# Reading a nanobody interface with Devosia pyridoxine/pyridoxamine 5'-phosphate oxidase

The target is Devosia pyridoxine/pyridoxamine 5'-phosphate oxidase, possibly a single domain of it: MGTRNFKKPVFLSLKQSGVASYRVDNAADALDYLKRFWSSPRTIEYRRAYAICLSALDNLGSAESARAYLIAAAERAGVLYRLHDRLGPRRSRTDARA

The starting nanobody, numbered sequentially along its chain: QVQLVESGGGVVQTGDSLMLSCTVSGHTFSTRSAGWFRQTPRKQREFVAAIGSSGSPTIYGNSVKGRFTVSRDNAKNMVYLRMNSLKPEDTAVYFCAVAGYSGGISFGPSDYDYWGQGTQVTVSS

This is the structural model for those sequences.
Amino acid sequence: MGTRNFKKPVFLSLKQSGVASYRVDNAADALDYLKRFWSSPRTIEYRRAYAICLSALDNLGSAESARAYLIAAAERAGVLYRLHDRLGPRRSRTDARA
Amino acid sequence: QVQLVESGGGVVQTGDSLMLSCTVSGHTFSTRSAGWFRQTPRKQREFVAAIGSSGSPTIYGNSVKGRFTVSRDNAKNMVYLRMNSLKPEDTAVYFCAVAGYSGGISFGPSDYDYWGQGTQVTVSS
């Protein structure tokens, strides 16, 4: 299937692994994750992300919209992964507490 | 018969980049997922990265994501691992591996039937 890549990838947790993350580069990857690795309830956010990713896969919708809806669903479900080696903002945490 | 040969290993400095290649001989590589694992001196074999038969999806070990990129060229029967921002902790023998049958993508070593002999990567401080 021909799909447009996201401008930036999305990394999602593989909770059953604990040692690996799933890199989503496009709507096809997003749908694979939503179908095979989603263990949270399939809420309205999930269904919305699924539908938008399908539209992007068919070139009927925006890849960047699919990315945004995937992130929203993943954040709600607690599966959006964060890179620990990008924690240079210890100063940023200090700034934020004011 | 399926044989895998890794190349591109060597000694590099902290912060350097390196690309490993894996040549897969035999048939049906283009329908199989592939992966990279590494064996460090102190640890059990560690999952590094995996890639689906079409070039996606990709899966990365937590210690390497954001720094390493797995890719493949099915026309050339090659799997690649680009390693950026290398650290001494990345020092290991790196193995490429291919699933024994089509479909799926996995991060467990038991899901891979074909393995290379490994290539050494050493990262100096």
């Amino acid at each position: 299937m021909g799909t447009r890549n996201f401008k930036k990838p999305v990394f999602l947790s593989l909770k059953q692994s604990g040692v690996a993350s799933y890199r989503v580069d496009n709507a096809a990857d997003a749908l694979d994750y939503l179908k095979r690795f989603w263990s949270s309830p399939r809420t309205i956010e999930y269904r919305r992300a699924y539908a938008i990713c399908l539209s992007a896969l068919d070139n009927l919708g925006s890849a960047e919209s699919a990315r945004a809806y995937l992130i929203a669903a993943a954040e709600r479900a607690g599966v959006l992964y964060r890179l620990h080696d990008r924690l240079g903002p210890r100063r940023s945490r200090t700034d934020a507490r004011a | 018969q399926v044989q895998l040969v890794e190349s591109g290993g060597g000694v590099v400095q902290t912060g350097d980049s390196l690309m490993l290649s894996c040549t897969v001989s035999g048939h049906t590589f283009s329908t199989r997922s592939a992966g990279w694992f590494r064996q460090t001196p102190r640890k059990q074999r560690e999952f590094v990265a995996a890639i689906g038969s079409s070039g996606s999806p990709t899966i990365y070990g937590n210690s390497v994501k954001g720094r390493f990129t797995v890719s493949r060229d099915n026309a050339k029967n090659m799997v690649y691992l680009r390693m950026n921002s290398l650290k001494p902790e990345d020092t290991a023998v790196y193995f490429c591996a291919v699933a024994g049958y089509s479909g799926g993508i996995s991060f467990g070593p038991s899901d891979y039937d074909y393995w290379g002999q490994g290539t050494q990567v050493t990262v100096s401080s």

The site centers on a target strand, Ala20 to Arg23. Binder Thr58, Tyr60 and Asn62 make backbone hydrogen bonds with target Arg23, Ser21 and Val19, respectively, while nearby side chains cover target Phe11, Leu14, Ala20, Tyr22 and Tyr81. All structures and binding outcomes here are computed, not measured.

## 1. p.Thr58Lys and p.Tyr101Arg

Binder Thr58, in CDR2, pairs with the backbone of target Arg23; Tyr101, in CDR3, has no lasting contact. This mutant is predicted to outperform the starting nanobody and becomes the working design.

Lys58 keeps the pairing, Arg101 finds no steady partner, and binder Asn62 loses its hydrogen bond to target Tyr81. These contacts do not explain the gain.

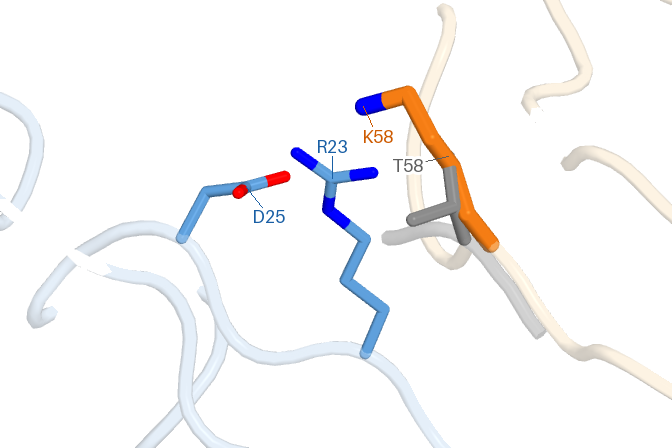
The p.Thr58Lys substitution beside target Arg23 and Asp25, with the old side chain gray, the new one orange and target residues blue. Here and below, any dashes link polar atoms that lie close in one sampled model; the text goes by what most predictions agree on, which may be fewer bonds.

## 2. p.Pro57Tyr and p.Lys58Arg

In CDR2, Pro57 rests against target Tyr22, and Lys58 pairs with target Arg23. The mutant is likely to bind far less avidly than the working design.

It cannot be placed reliably. Arginine preserves the charge, so I suspect the exchange of compact, rigid proline for bulky tyrosine.

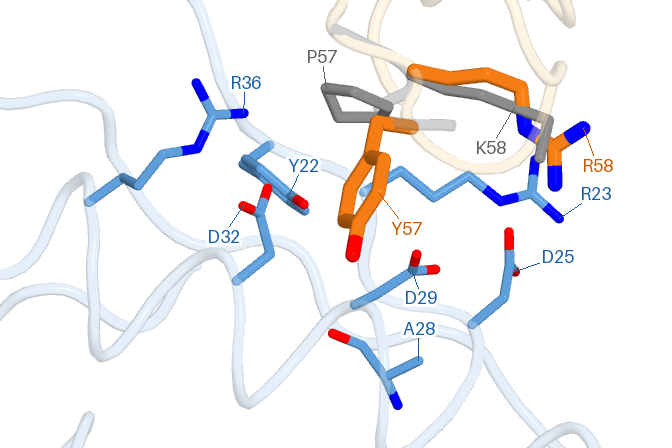
Substitutions p.Pro57Tyr and p.Lys58Arg, overlaid on the working design's pose near target Tyr22, Arg23 and Asp25.

## 3. p.Pro57Asn and p.Lys58Thr

The same binder pair, facing target Tyr22 and Arg23, changes again. Predicted binding is sharply reduced, with no dependable binding mode.

Threonine already supports the backbone pairing in the starting nanobody, which makes losing Pro57 the likelier cause.

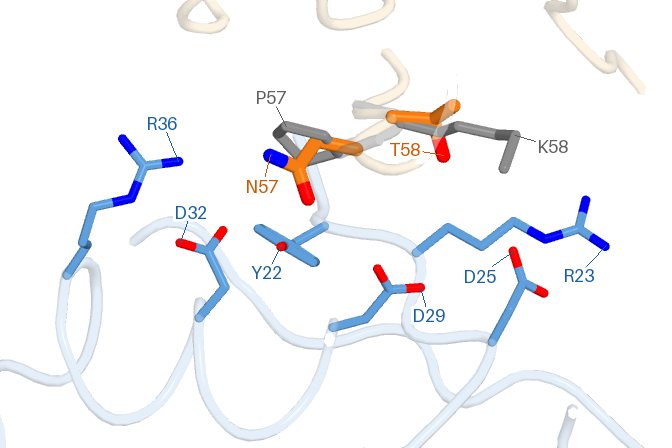
Substitutions p.Pro57Asn and p.Lys58Thr, overlaid on the working design's pose near target Tyr22 and Arg23.

## 4. p.Phe107Val and p.Asp113Gly

In CDR3, Phe107 lies against target Leu14 and Ser17, while Asp113 has no steady partner. The computed verdict is favorable, and both substitutions carry forward.

Val107 only grazes target Leu14, Ser17 and Ala20, and Gly113 makes no lasting contact. The aromatic ring seems dispensable, though lighter contact does not explain an improvement.

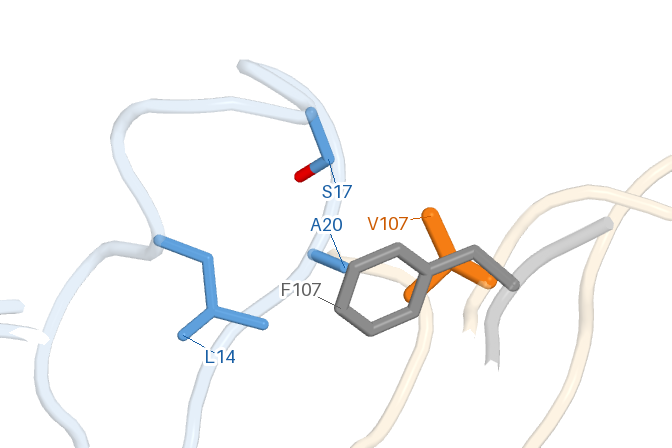
The p.Phe107Val substitution beside target Leu14, Ser17 and Ala20.

## 5. p.Gly104Asp and p.Ser106Lys

Neither of these CDR3 residues consistently touches the target beforehand. The mutant is predicted to outperform the working design and replaces it.

Asp104 forms a salt bridge with Arg36 on a target helix. Lys106 has no stable contact, and binder Asn62 loses a hydrogen bond to the backbone of target Ser21. The new charge pair plausibly supplies the gain, although the substitutions are not tested separately.

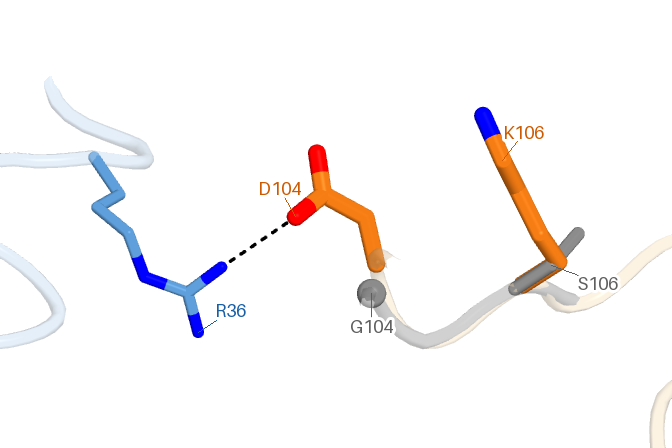
Substitutions p.Gly104Asp and p.Ser106Lys with target Arg36.

## 6. p.Lys58Asn and p.Val107Asp

In the current working design, Lys58 pairs with target Arg23 and also forms a salt bridge with target Asp25; Val107 brushes target Ser17. This mutant is expected to bind much less avidly.

No trustworthy arrangement emerges. Asparagine cannot keep the salt bridge, and aspartate may be costly near the target's nonpolar Leu14.

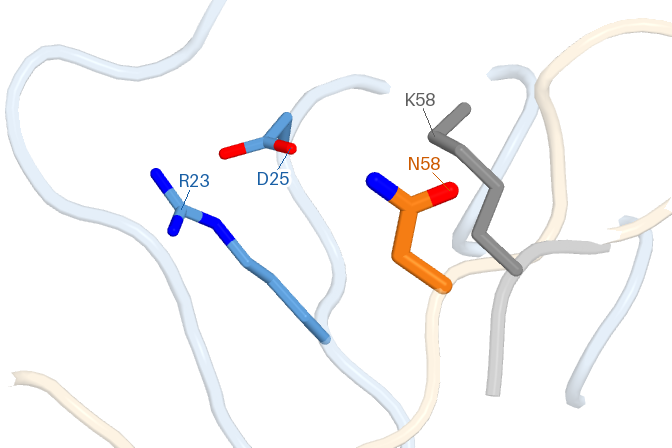
The p.Lys58Asn substitution beside target Arg23 and Asp25.

## 7. p.Pro57Tyr and p.Ile59Lys

CDR2 residues Pro57 and Ile59 touch target Tyr22 and Leu14, respectively. Modelled binding falls steeply, and the nanobody's placement becomes uncertain.

Lysine would bring charge to a hydrophobic contact, perhaps compounding the loss of proline.

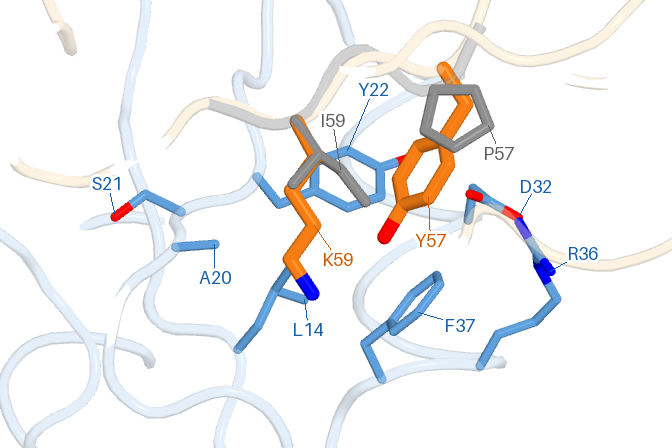
Substitutions p.Pro57Tyr and p.Ile59Lys, superposed on the working design's pose near target Leu14 and Tyr22.

## 8. p.Pro57Trp and p.Lys58Trp

Binder Pro57 meets target Tyr22, while Lys58 engages target Arg23 and Asp25. The predicted verdict is strongly unfavorable.

There is no convincing complex to inspect. Two indole rings may crowd the paired backbones, and neither offers a positive charge to target Asp25.

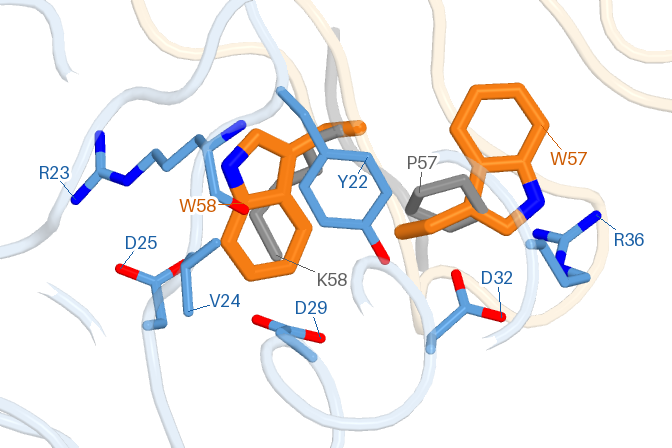
Substitutions p.Pro57Trp and p.Lys58Trp, superposed on the working design's pose near target Tyr22, Arg23 and Asp25.

## 9. p.Ser56Asp and p.Ile59Glu

In CDR2, Ser56 skims target Asp29, and Ile59 covers target Leu14. This mutant is predicted to fall far short of the working design.

Its orientation is unresolved. Asp56 could repel target Asp29, while Glu59 would put a carboxylate against nonpolar surface.

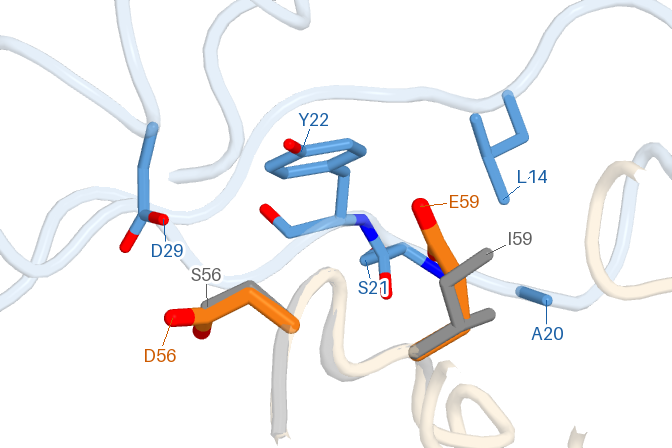
Substitutions p.Ser56Asp and p.Ile59Glu, overlaid on the working design's pose near target Leu14, Tyr22 and Asp29.

## 10. p.Lys58Gln and p.Asp104Trp

Binder Lys58 and Asp104 form salt bridges with target Asp25 and Arg36, respectively. The mutant is likely to bind far less avidly than the working design.

Gln58 retains the backbone bond to target Arg23, and Trp104 leans on target Arg36, but both bridges disappear. Packing apparently cannot make up for them.

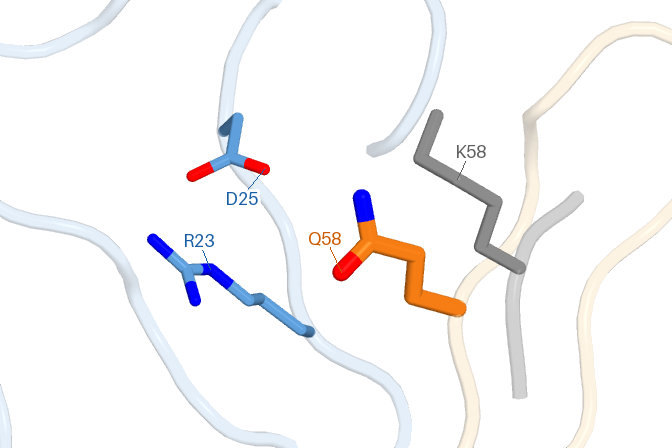
The p.Lys58Gln substitution beside target Arg23 and Asp25.

## 11. p.Pro57Gln and p.Ile59Asn

Amides replace the binder side chains touching target Tyr22 and Leu14. Predicted binding is greatly reduced, without a credible docking geometry.

Even uncharged polar groups seem poorly suited here, perhaps because burying them costs hydrogen bonds to water.

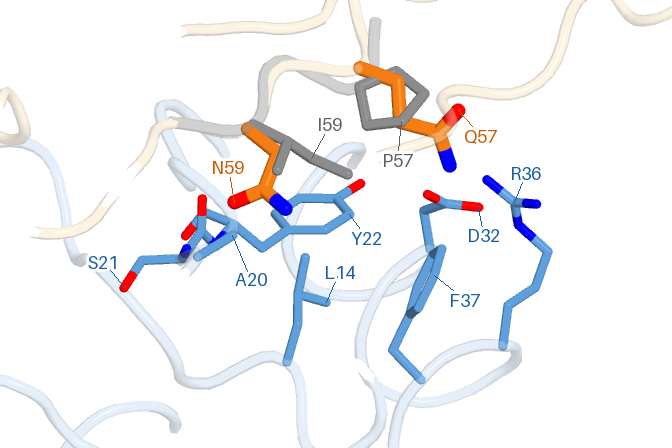
Substitutions p.Pro57Gln and p.Ile59Asn, overlaid on the working design's pose near target Leu14 and Tyr22.

## 12. p.Lys58Thr and p.Asp104Ala

Small neutral residues replace the binder's partners for target Asp25 and Arg36. The computed verdict is heavily unfavorable.

Thr58 still pairs with target Arg23, but Ala104 has no lasting contact. The nanobody shifts, bringing its Ile105 against target Tyr22, which seems inadequate compensation for two lost salt bridges.

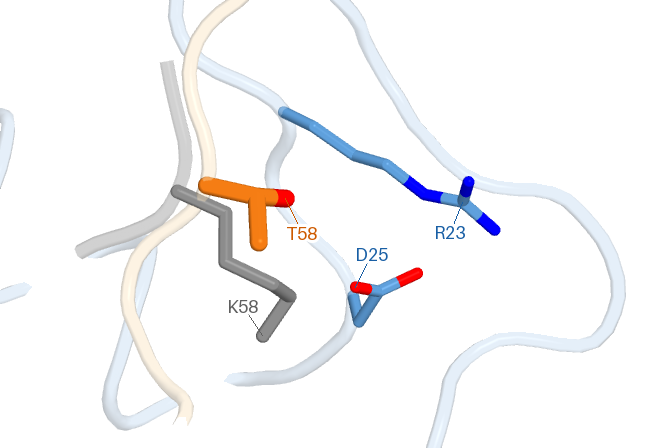
The p.Lys58Thr substitution beside target Arg23 and Asp25.

## 13. p.Pro57Leu and p.Ile59His

Binder Pro57 and Ile59 sit against target Tyr22 and Leu14. The mutant is predicted to underperform the working design by a wide margin.

Its contacts cannot be assigned reliably. Leucine is nonpolar but lacks proline's backbone constraint, and histidine may be too polar to replace isoleucine.

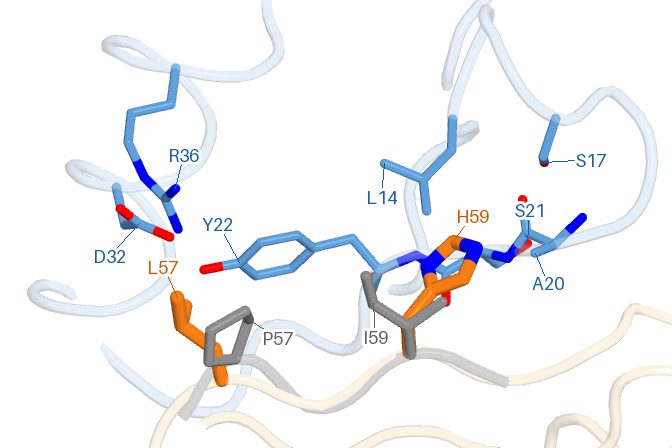
Substitutions p.Pro57Leu and p.Ile59His, superposed on the working design's pose near target Leu14 and Tyr22.

## 14. p.Lys58Leu and p.Ile59Leu

Binder Lys58 engages target Arg23 and Asp25, and Ile59 contacts target Leu14. This mutant is expected to bind less avidly than the working design.

Leu58 keeps the backbone bond and lies along target Arg23, while Leu59 reaches target Leu14 and Tyr22. The salt bridge goes, as does a hydrogen bond from binder Asn62 to the backbone of target Val19. Preserved hydrophobic packing may explain why this loss is milder than the others.

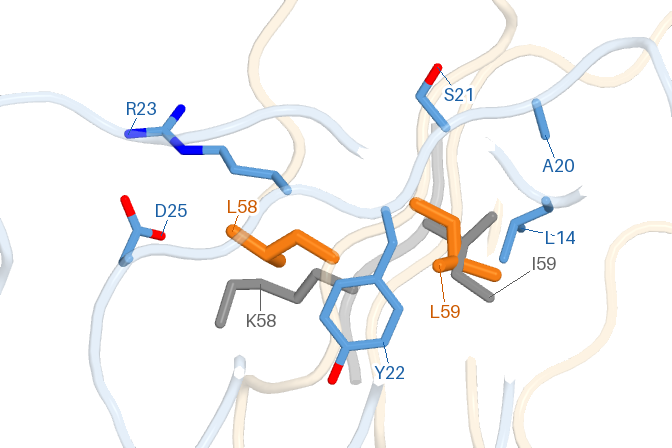
Substitutions p.Lys58Leu and p.Ile59Leu beside target Leu14, Tyr22, Arg23 and Asp25.

## 15. p.Pro57Phe and p.Ile59Gln

An aromatic ring and an amide replace the binder side chains meeting target Tyr22 and Leu14. Modelled binding drops sharply, leaving no well-defined complex.

Altered loop shape and lost nonpolar contact could both contribute.

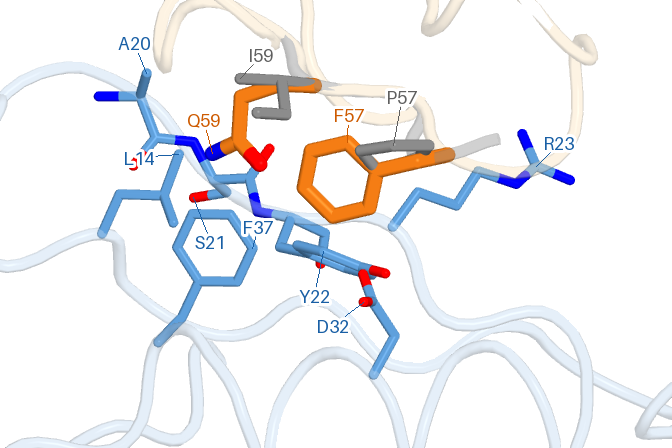
Substitutions p.Pro57Phe and p.Ile59Gln, overlaid on the working design's pose near target Leu14 and Tyr22.

## 16. p.Lys58Thr and p.Asp104Gly

The binder's partners for target Asp25 and Arg36 revert to their starting identities. The predicted verdict is strongly unfavorable.

Thr58 holds the backbone bond to target Arg23, Gly104 scarcely reaches target Arg36, and binder Asn62 regains its bond to the backbone of target Ser21. The missing charge pairs are again the likely cause.

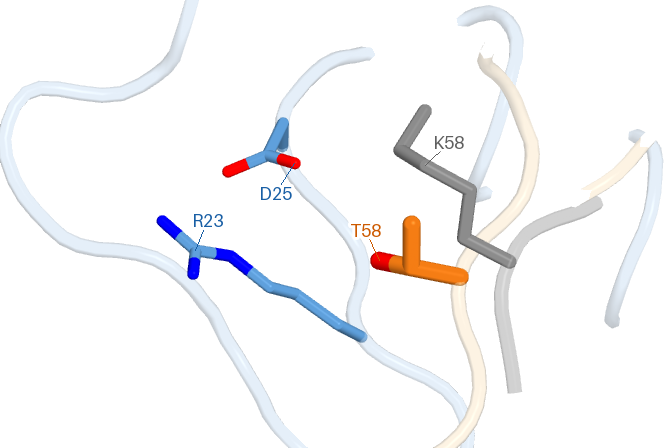
The p.Lys58Thr reversion beside target Arg23 and Asp25.

## What this target wants

The best design is mutant 5, carrying p.Thr58Lys, p.Tyr101Arg, p.Gly104Asp, p.Ser106Lys, p.Phe107Val and p.Asp113Gly. It is predicted to bind far better than the starting nanobody, with moderate confidence in the modelled interface.

Its sequence: QVQLVESGGGVVQTGDSLMLSCTVSGHTFSTRSAGWFRQTPRKQREFVAAIGSSGSPKIYGNSVKGRFTVSRDNAKNMVYLRMNSLKPEDTAVYFCAVAGRSGDIKVGPSDYGYWGQGTQVTVSS

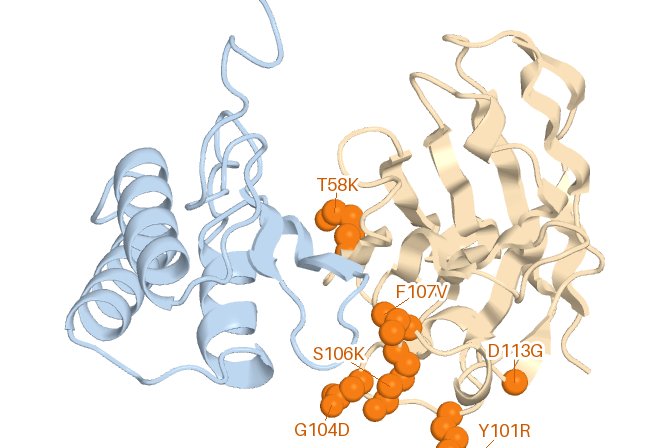
The final complex, with the target pale blue, the binder pale orange and side chains that differ from the start as orange spheres.

The predictions favor a binder whose residues 58, 60 and 62 pair with the backbone of target Arg23, Ser21 and Val19. Around that pairing, framework Phe47 covers target Ala20, Tyr60 meets target Phe11 and Arg23, and Lys65 meets target Phe11 and Tyr81. These framework positions are never varied, so their preferences remain unknown.

They also favor proline at 57 against target Tyr22, an aliphatic side chain at 59 against target Leu14, and complementary charges: Lys58 for target Asp25 and Asp104 for target Arg36. Because every mutant changes two residues, these individual roles are inferences. On the predicted evidence, avoid replacing Pro57, putting polar or charged groups at 59, or trading the salt bridges for extra packing.